# Reading an antibody interface with ribosomal protein bS18

The target was bacterial small ribosomal subunit protein bS18: MPVKSHSNVQTKQCYFCTANTKQIDYKDSEILRNFLNPQSKILPKRRTGLCATHQRMLSRSVKRARVMGFVPFTTR

The starting binder was an antibody Fv: VH: QITLKESGPTLVKPTQTLTLTCTVSGFSLTDRAVNWIRQPPGKALEWLGVIYHRDIKFYNAAFMSRLTITKDNSKNQVVLTMNNMDPVDTATYYCARPADIGPSRAFGYWGQGTLVTVSS VL: DIQMTQSPSSLSASVGDRVTITCKASQDIFFFLAWYQQKPGKAPKLLIYDASSRFTGVPDRFSGSGYGTDFTFTISSLQPEDIATYFCQQSNGLEITFGQGTKLEIK

Predicted complex (target, then binder):
């Protein structure tokens, strides 16, 4: 039985939702870099502030961007 | 050679809308994002938001309900609009862009800033 | 939201002294940390990016180090023109957060 102890932590509003973004362009490296760690790995959803739909779009766009040379792979 | 300059009113009354213009030179708004950052007197800098070359905009969650950033690429202008101004919004407002070095977003280029005072 | 806490909030030192300022992030920001100098009435000036790299034209007496949550900024030999407020900035993720600043004065 849950106790009324869970916090009402305000989650960030999804940035792509507020921008009414229908797709995330893999060629926009300046935008994509905001969501990567130093090894060019995609940050987890809790860190990106994106909804599940846009997080999946981000993941697909970053993976495509790596293949197409717009975002670096990890070095070496 | 890269410059940014803020212009607009220096005094705004509470509840009014602030409109500031950042005029850029030495780079194209079709190539680089521009950020708005403010600094209340004696306090830390606060990032307000960014507009990217493809008109995608992201705002600080604390301000997004009353904040709009737009641009006109042909005029080299980025415009900040902030509704329902309050005395706590008194600050120096800067436009800035990243230095384009390394993976971090460090701001190498800043405007001189414009002090906006909100009082009756 | 990632909070940046600077120490100290102010300090006073003599010309030639080694000065150290720290920033602590509330969560892991890797090396996505910058240091700025700001003089009264002026825009901030970028000194250090990626935690430890000097920006173009910055004298080598300015340095930075750290990774994760604990970061250090050092002036190896304080000069009279170094009177300013110094602050850190994190850029891990989309939103950017700044430290509250350290006011540096010369005795």
């Amino acid at each position: 039985m849950p106790v009324k102890s869970h916090s009402n932590v305000q989650t960030k509003q999804c940035y792509f939702c507020t921008a009414n973004t229908k797709q995330i362009d893999y060629k926009d490296s300046e935008i994509l870099r905001n969501f990567l760690n130093p090894q060019s790995k995609i940050l987890p959803k809790r860190r990106t502030g994106l909804c599940a739909t846009h997080q999946r779009m981000l993941s697909r766009s970053v993976k495509r961007a790596r293949v197409m040379g717009f975002v670096p792979f990890t070095t070496r | 050679q890269i410059t940014l300059k803020e212009s607009g009113p220096t005094l705004v009354k509470p509840t009014q809308t602030l409109t500031l213009t950042c005029t850029v030179s030495g780079f194209s708004l079709t190539d680089r994002a521009v950020n708005w950052i403010r600094q209340p007197p004696g306090k830390a800098l606060e990032w307000l938001g960014v507009i990217y070359h493809r008109d995608i905009k992201f705002y600080n969650a604390a301000f997004m309900s009353r904040l709009t950033i737009t641009k006109d690429n042909s005029k080299n202008q980025v415009v900040l609009t902030m509704n329902n101004m309050d005395p706590v919004d008194t600050a120096t407002y800067y436009c800035a862009r990243p230095a384009d070095i390394g993976p971090s977003r460090a701001f190498g280029y800043w405007g001189q800033g414009t002090l906006v005072t909100v009082s009756s | 939201d990632i909070q940046m806490t600077q120490s100290p909030s102010s300090l006073s030192a003599s010309v030639g002294d080694r000065v150290t300022i720290t920033c602590k992030a509330s969560q892991d920001i890797f090396f996505f940390l910058a240091w700025y100098q700001q003089k009264p009435g002026k825009a901030p000036k970028l000194l250090i990016y990626d935690a430890s790299s000097r920006f173009t034209g910055v004298p080598d007496r300015f340095s930075g180090s750290g990774y994760g949550t604990d970061f250090t900024f050092t002036i190896s030999s304080l000069q009279p023109e170094d009177i300013a407020t110094y602050f850190c900035q994190q850029s891990n993720g989309l939103e950017i957060t700044f430290g509250q600043g350290t006011k540096l004065e010369i005795k």

Numbering runs sequentially along each chain, without an antibody numbering scheme. Binder residues are marked heavy or light, and all others belong to the target. Every structure and outcome here was computed, not measured at the bench.

The site offered several kinds of chemistry. Heavy CDR-H2 faced the acidic D25, D28 and E30, along with a hydrophobic patch of Y15, F16 and I31. Heavy Y52 and heavy R105 hydrogen-bonded to N34, while the light chain met Y15, N34, N37, P38 and R47. Each step was made on, and compared with, the best design so far, called the reference.

## 1. Heavy F58W/light D28L

Against the reference, heavy F58W/light D28L sharply lowered predicted affinity. Heavy F58 had rested against Y15, F16 and I31, and light D28 had made a backbone hydrogen bond to R47. The variant could not be placed reliably on the target. Tryptophan may have crowded the hydrophobic patch, but either mutation could have been responsible.

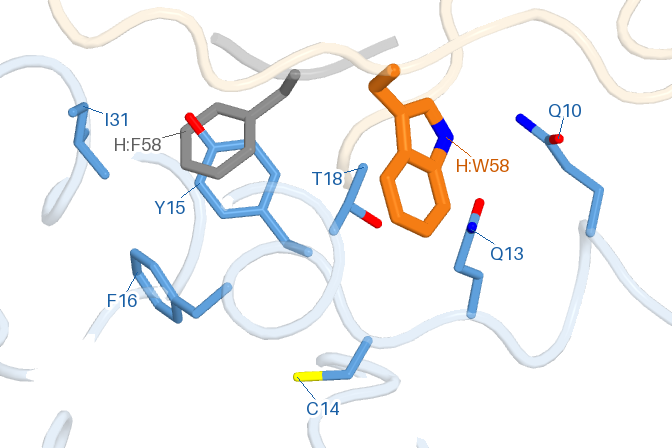
Heavy F58W, with the old side chain gray, the new one orange, and target residues including Y15, F16 and I31 blue. These views use one predicted model apiece and draw its polar contacts as dashes; the text follows the consensus of the predictions, so the two can differ.

## 2. Heavy Y52W/light F30D

The heavy Y52W/light F30D variant was predicted to bind far less tightly. Heavy Y52 had contacted E30 and I31 while hydrogen-bonding to N34, and light F30 had covered N37 and P38. No trustworthy complex emerged, so extra bulk at the first position and charge at the second both remained suspects.

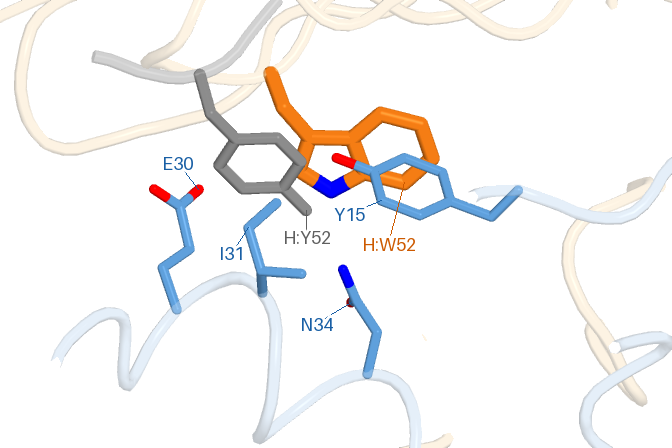
Heavy Y52W beside target E30, I31 and N34.

## 3. Heavy F58Y

Once heavy F58Y was made, the binder was expected to grip more loosely. Tyrosine added only a hydroxyl to the ring that had met Y15, F16 and I31. Burying a polar group without a partner is costly, which might explain the loss, although the variant's placement was uncertain.

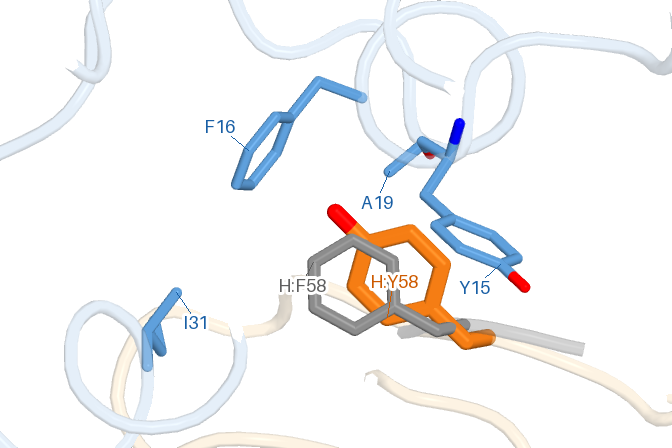
Heavy F58Y with target Y15, F16, A19 and I31.

## 4. Heavy Y52V

With heavy Y52V, the modelled binder held the target much less firmly. No dependable pose was found, but valine is short and cannot reproduce tyrosine's hydrogen bond to N34. It probably also covered less of E30 and I31.

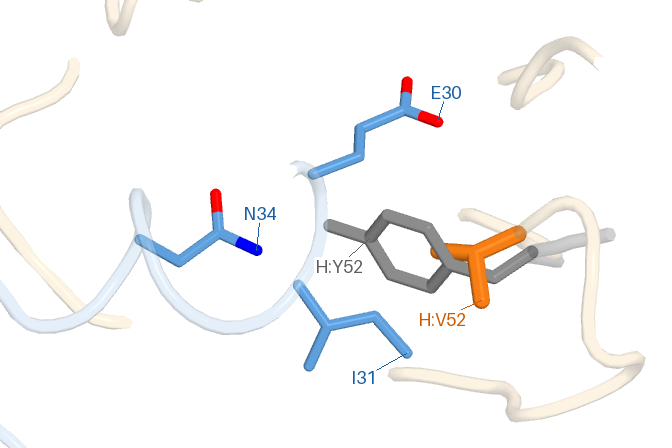
Heavy Y52V laid onto the earlier design's pose, near target E30, I31 and N34.

## 5. Heavy A33S

Swapping in heavy A33S left predicted binding about level. Alanine had only grazed E30, whereas serine hydrogen-bonded to it through both backbone and side chain. Meanwhile, heavy F58 lost contact with I31, perhaps offsetting any gain. The starting design remained the reference.

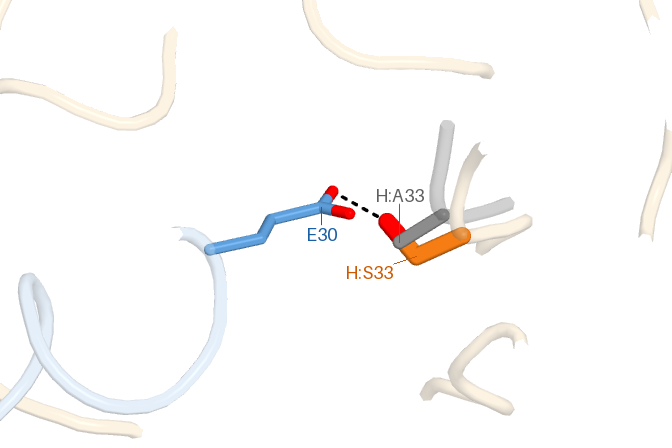
Heavy A33S next to target E30.

## 6. Light L94V

Light L94V raised predicted affinity and became the new reference. Leucine had lain against Y15 and N34; valine kept Y15 and exchanged N34 for F35. Heavy F58 also reached F35, suggesting that the shorter hydrophobic side chain let both chains settle against the target's aromatic rings.

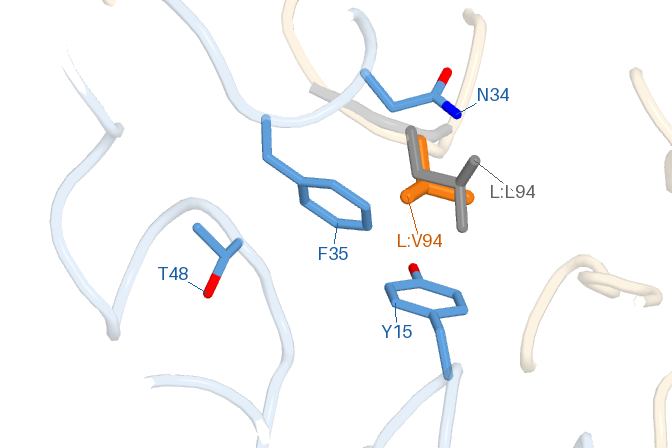
Light L94V among target Y15, N34, F35 and T48.

## 7. Heavy R54Y

Taken alone, heavy R54Y was predicted to bind far less tightly than the reference. Arginine had formed a salt bridge with D25, which neutral tyrosine could not replace. The new contacts were unresolved, but losing positive charge beside an acidic patch was a plausible cause.

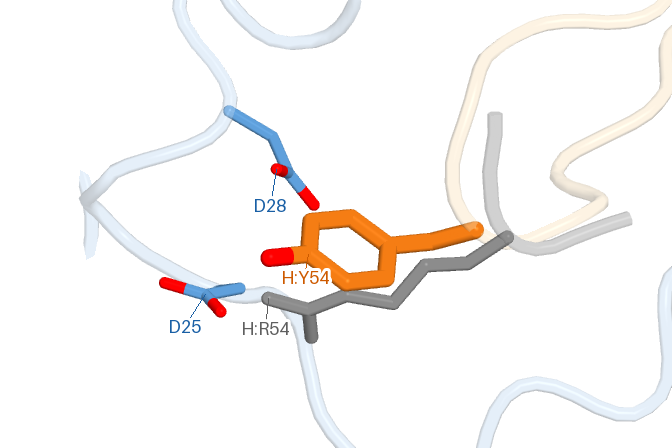
Heavy R54Y superimposed on the earlier design's pose, with target D25 and D28.

## 8. Light N92L

Once light N92L was made, the computed grip tightened, and the mutation was kept. Asparagine had scarcely reached L43 and R47. Leucine nestled against L43, while light F30 lost its contact there. Pairing two nonpolar side chains probably suited this spot better than offering a polar amide.

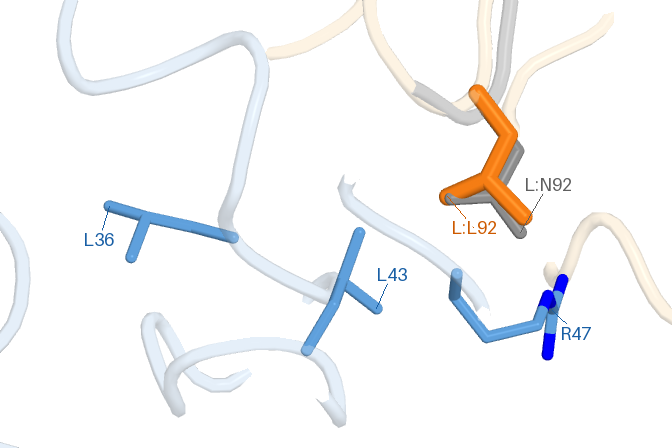
Light N92L near target L36, L43 and R47.

## 9. Heavy H53R/R54S

With heavy H53R/R54S, the binder was predicted to hold more firmly, and both mutations were carried forward. In the reference, heavy H53 had touched and hydrogen-bonded to D28, while heavy R54 formed salt bridges with D25 and D28. Now heavy R53 took over the D25 bridge and lay against D28, and heavy S54 hydrogen-bonded to D28.

Unlike step 7, this pair kept an arginine at the acidic patch, which may explain the difference, though neither mutation was tested alone. Farther away, light V94 gained N34, and the L43 contact passed from light L92 back to light F30.

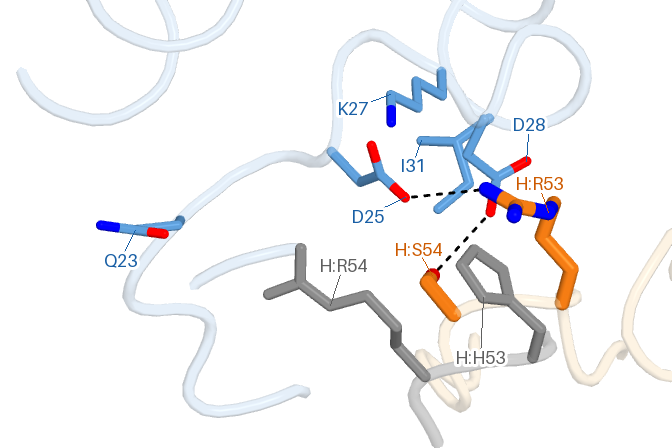
Heavy H53R/R54S with target residues including D25, K27 and D28.

## 10. Light F32Y

Swapping in light F32Y gave much the same predicted binding, so the reference stood. The ring stayed against N37 and P38, and tyrosine added hydrogen bonds to the backbone of L36 and N37. Those bonds may merely have repaid the cost of taking polar groups out of water.

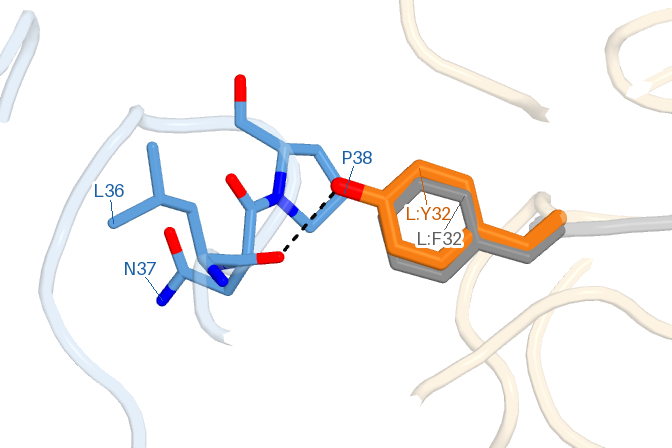
Light F32Y beside target L36, N37 and P38.

## 11. Heavy Y52T

Relative to the reference, heavy Y52T greatly lowered computed affinity. Threonine retained I31 but gave up the E30 contact and the hydrogen bond to N34. Heavy R53 also lost its D25 bridge and light V94 its N34 contact, although heavy I56 gained F16. As with valine, a small branched residue seemed unable to span what tyrosine had.

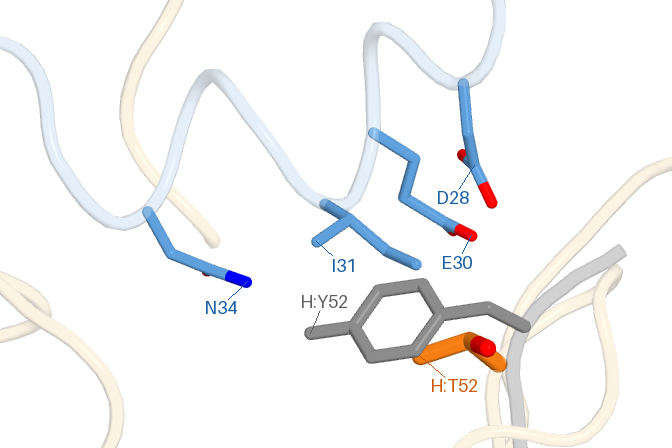
Heavy Y52T with target D28, E30, I31 and N34.

## 12. Heavy A33S

Tried on the current reference, heavy A33S was predicted to bind about as tightly and was not kept. Alanine already made a backbone hydrogen bond to E30, and serine added one from its side chain. Nothing was lost elsewhere this time, suggesting that the extra bond was itself worth little.

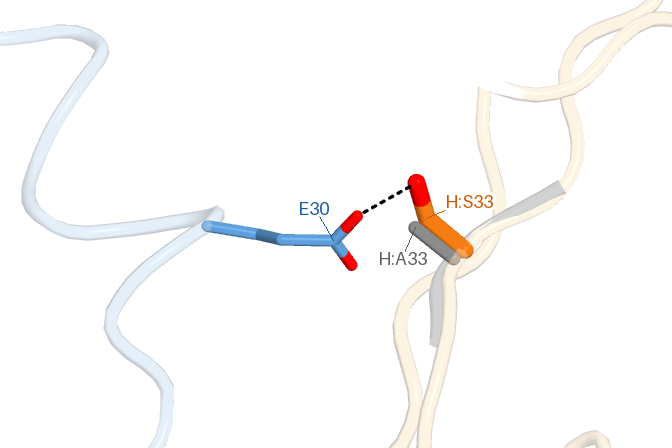
Heavy A33S and target E30.

## 13. Heavy P98L/light F31N

Once heavy P98L/light F31N was made, the binder was expected to grip more tightly, and the pair joined the reference. At heavy position 98, leucine pressed against E30, which proline had only brushed. Heavy R32 gained packing and a salt bridge with E30, and heavy Y52 reached D28. Light N31 largely gave up phenylalanine's contact with P38. The gains clustered around E30, but the two mutations' contributions could not be separated.

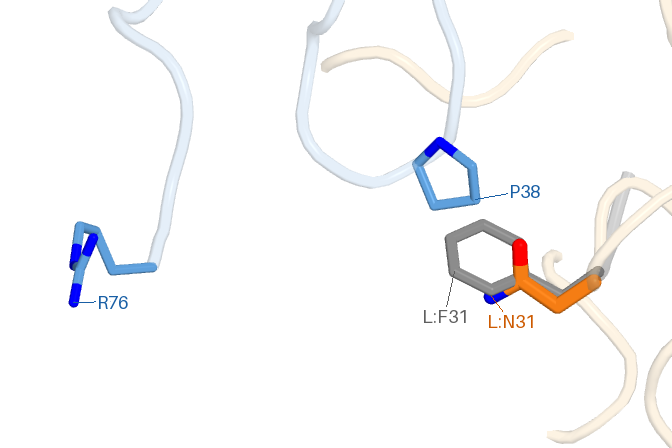
Light F31N with target P38 and R76.

## 14. Heavy P103E

With heavy P103E, the modelled hold was about as firm, and proline stayed. Glutamate traded proline's packing against R33 for a backbone hydrogen bond to it. Despite their opposite charges, no salt bridge appeared, so one modest contact seemingly replaced another.

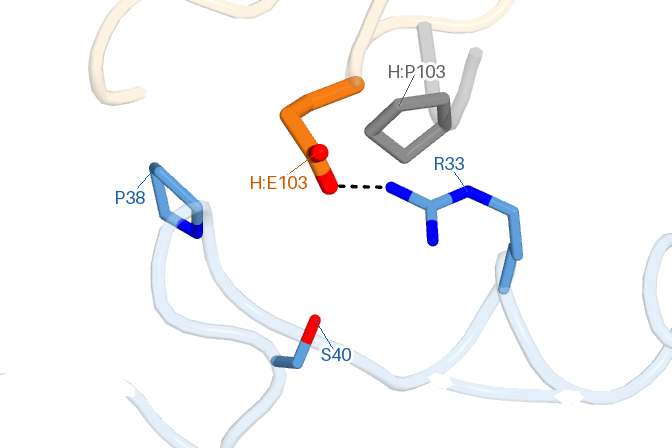
Heavy P103E near target R33, P38 and S40.

## 15. Heavy I56L

Swapping in heavy I56L left predicted binding essentially unchanged, and it was not adopted. Leucine kept isoleucine's contact with I31 and added F16, while heavy S54 lost its hydrogen bond to D28. Either hydrophobic shape appeared acceptable here.

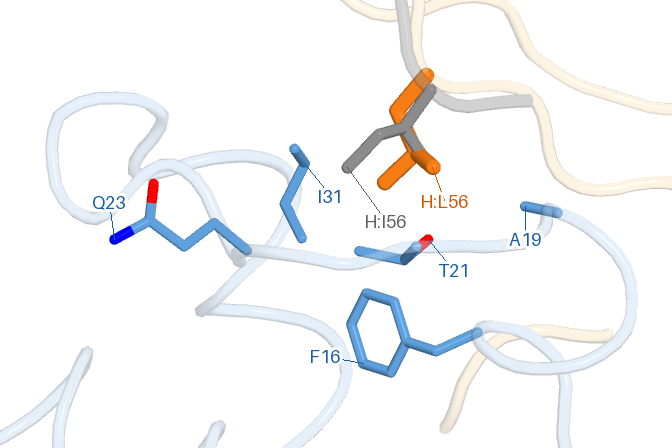
Heavy I56L with target residues including F16 and I31.

## 16. Heavy A33K/light G93Y

Heavy A33K/light G93Y lowered predicted affinity from the reference's level. Heavy K33 replaced a backbone hydrogen bond to E30 with packing and a salt bridge. Light Y93 lay against L36, N37 and L43 but lacked glycine's backbone-to-backbone bond with N34.

The pose shifted, bringing heavy M64 against Q13 and Y15, and light L92 against P38. Heavy R32 lost E30, and heavy Y52 lost D28. Lysine may have competed with heavy R32, or tyrosine may have needed too much room; the pair did not distinguish these possibilities.

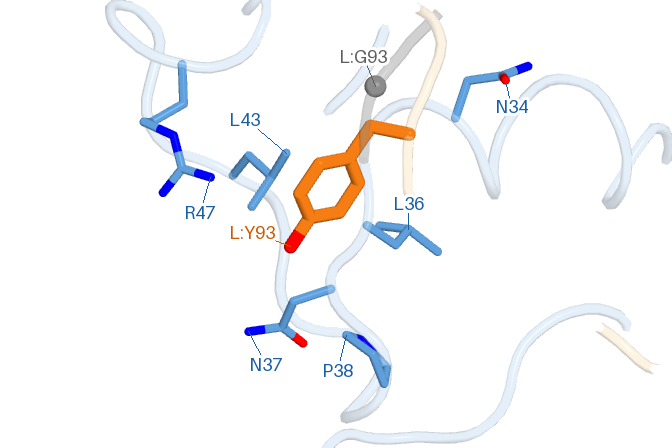
Light G93Y among target residues including N34, L36, N37 and L43.

## 17. Light F30V/V94S

The light F30V/V94S variant was predicted to bind far less tightly. Light F30 had covered N37, P38 and L43, where valine made no lasting contact. Light S94 retained Y15 but lost N34 and F35, and light E95 lost its hydrogen bond to Y15. New contacts of heavy R53 with K27 and heavy P103 with P38 did not compensate. Both mutations removed nonpolar surface, a likely cause that could not be assigned to either alone.

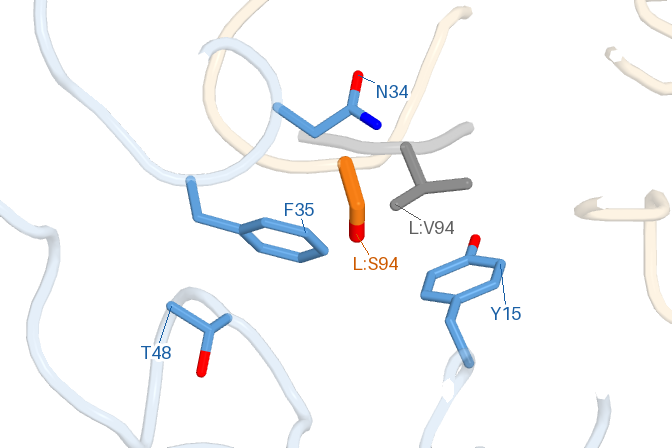
Light V94S beside target Y15, N34, F35 and T48.

## The resulting design and what the target favored

The best design was the reference established in step 13: VH: QITLKESGPTLVKPTQTLTLTCTVSGFSLTDRAVNWIRQPPGKALEWLGVIYRSDIKFYNAAFMSRLTITKDNSKNQVVLTMNNMDPVDTATYYCARLADIGPSRAFGYWGQGTLVTVSS VL: DIQMTQSPSSLSASVGDRVTITCKASQDIFNFLAWYQQKPGKAPKLLIYDASSRFTGVPDRFSGSGYGTDFTFTISSLQPEDIATYFCQQSLGVEITFGQGTKLEIK

It carried heavy H53R/R54S/P98L and light F31N/N92L/L94V. Its predicted binding was far better than the start's, and its interface was modelled with confidence.

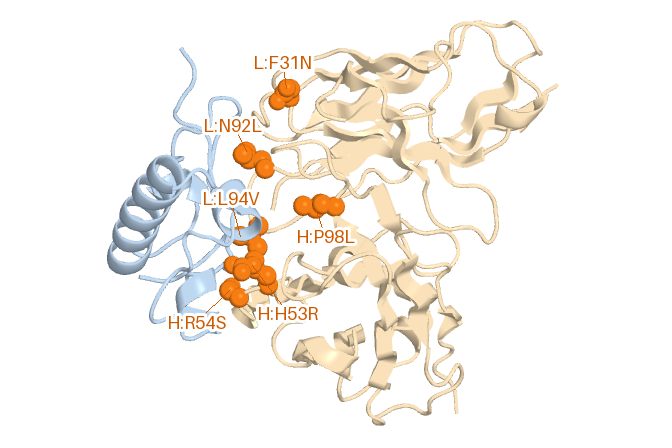
The whole final complex, with the target pale blue, the binder pale orange, and side chains that differ from the start as orange spheres.

On the heavy chain, the predictions favored tyrosine at 52 to span E30, I31 and N34, phenylalanine at 58 against the aromatic patch, and isoleucine or leucine at 56. They favored positive charge by the acidic residues, with heavy R53 at D25, heavy S54 bonding to D28, and heavy R32 at E30 alongside heavy L98.

On the light chain, they favored compact, nonpolar valine at 94, leucine at 92, and phenylalanine or tyrosine at 32 over N37 and P38. Keeping light F30 and light G93 also looked preferable, though that evidence came only from paired mutations.

The predictions argued against shrinking heavy Y52, adding a hydroxyl to heavy F58, leaving D25 without an arginine partner, or stripping nonpolar surface from the light loops. Extra hydrogen bonds alone brought little, and close packing with well-placed charge appeared to matter more.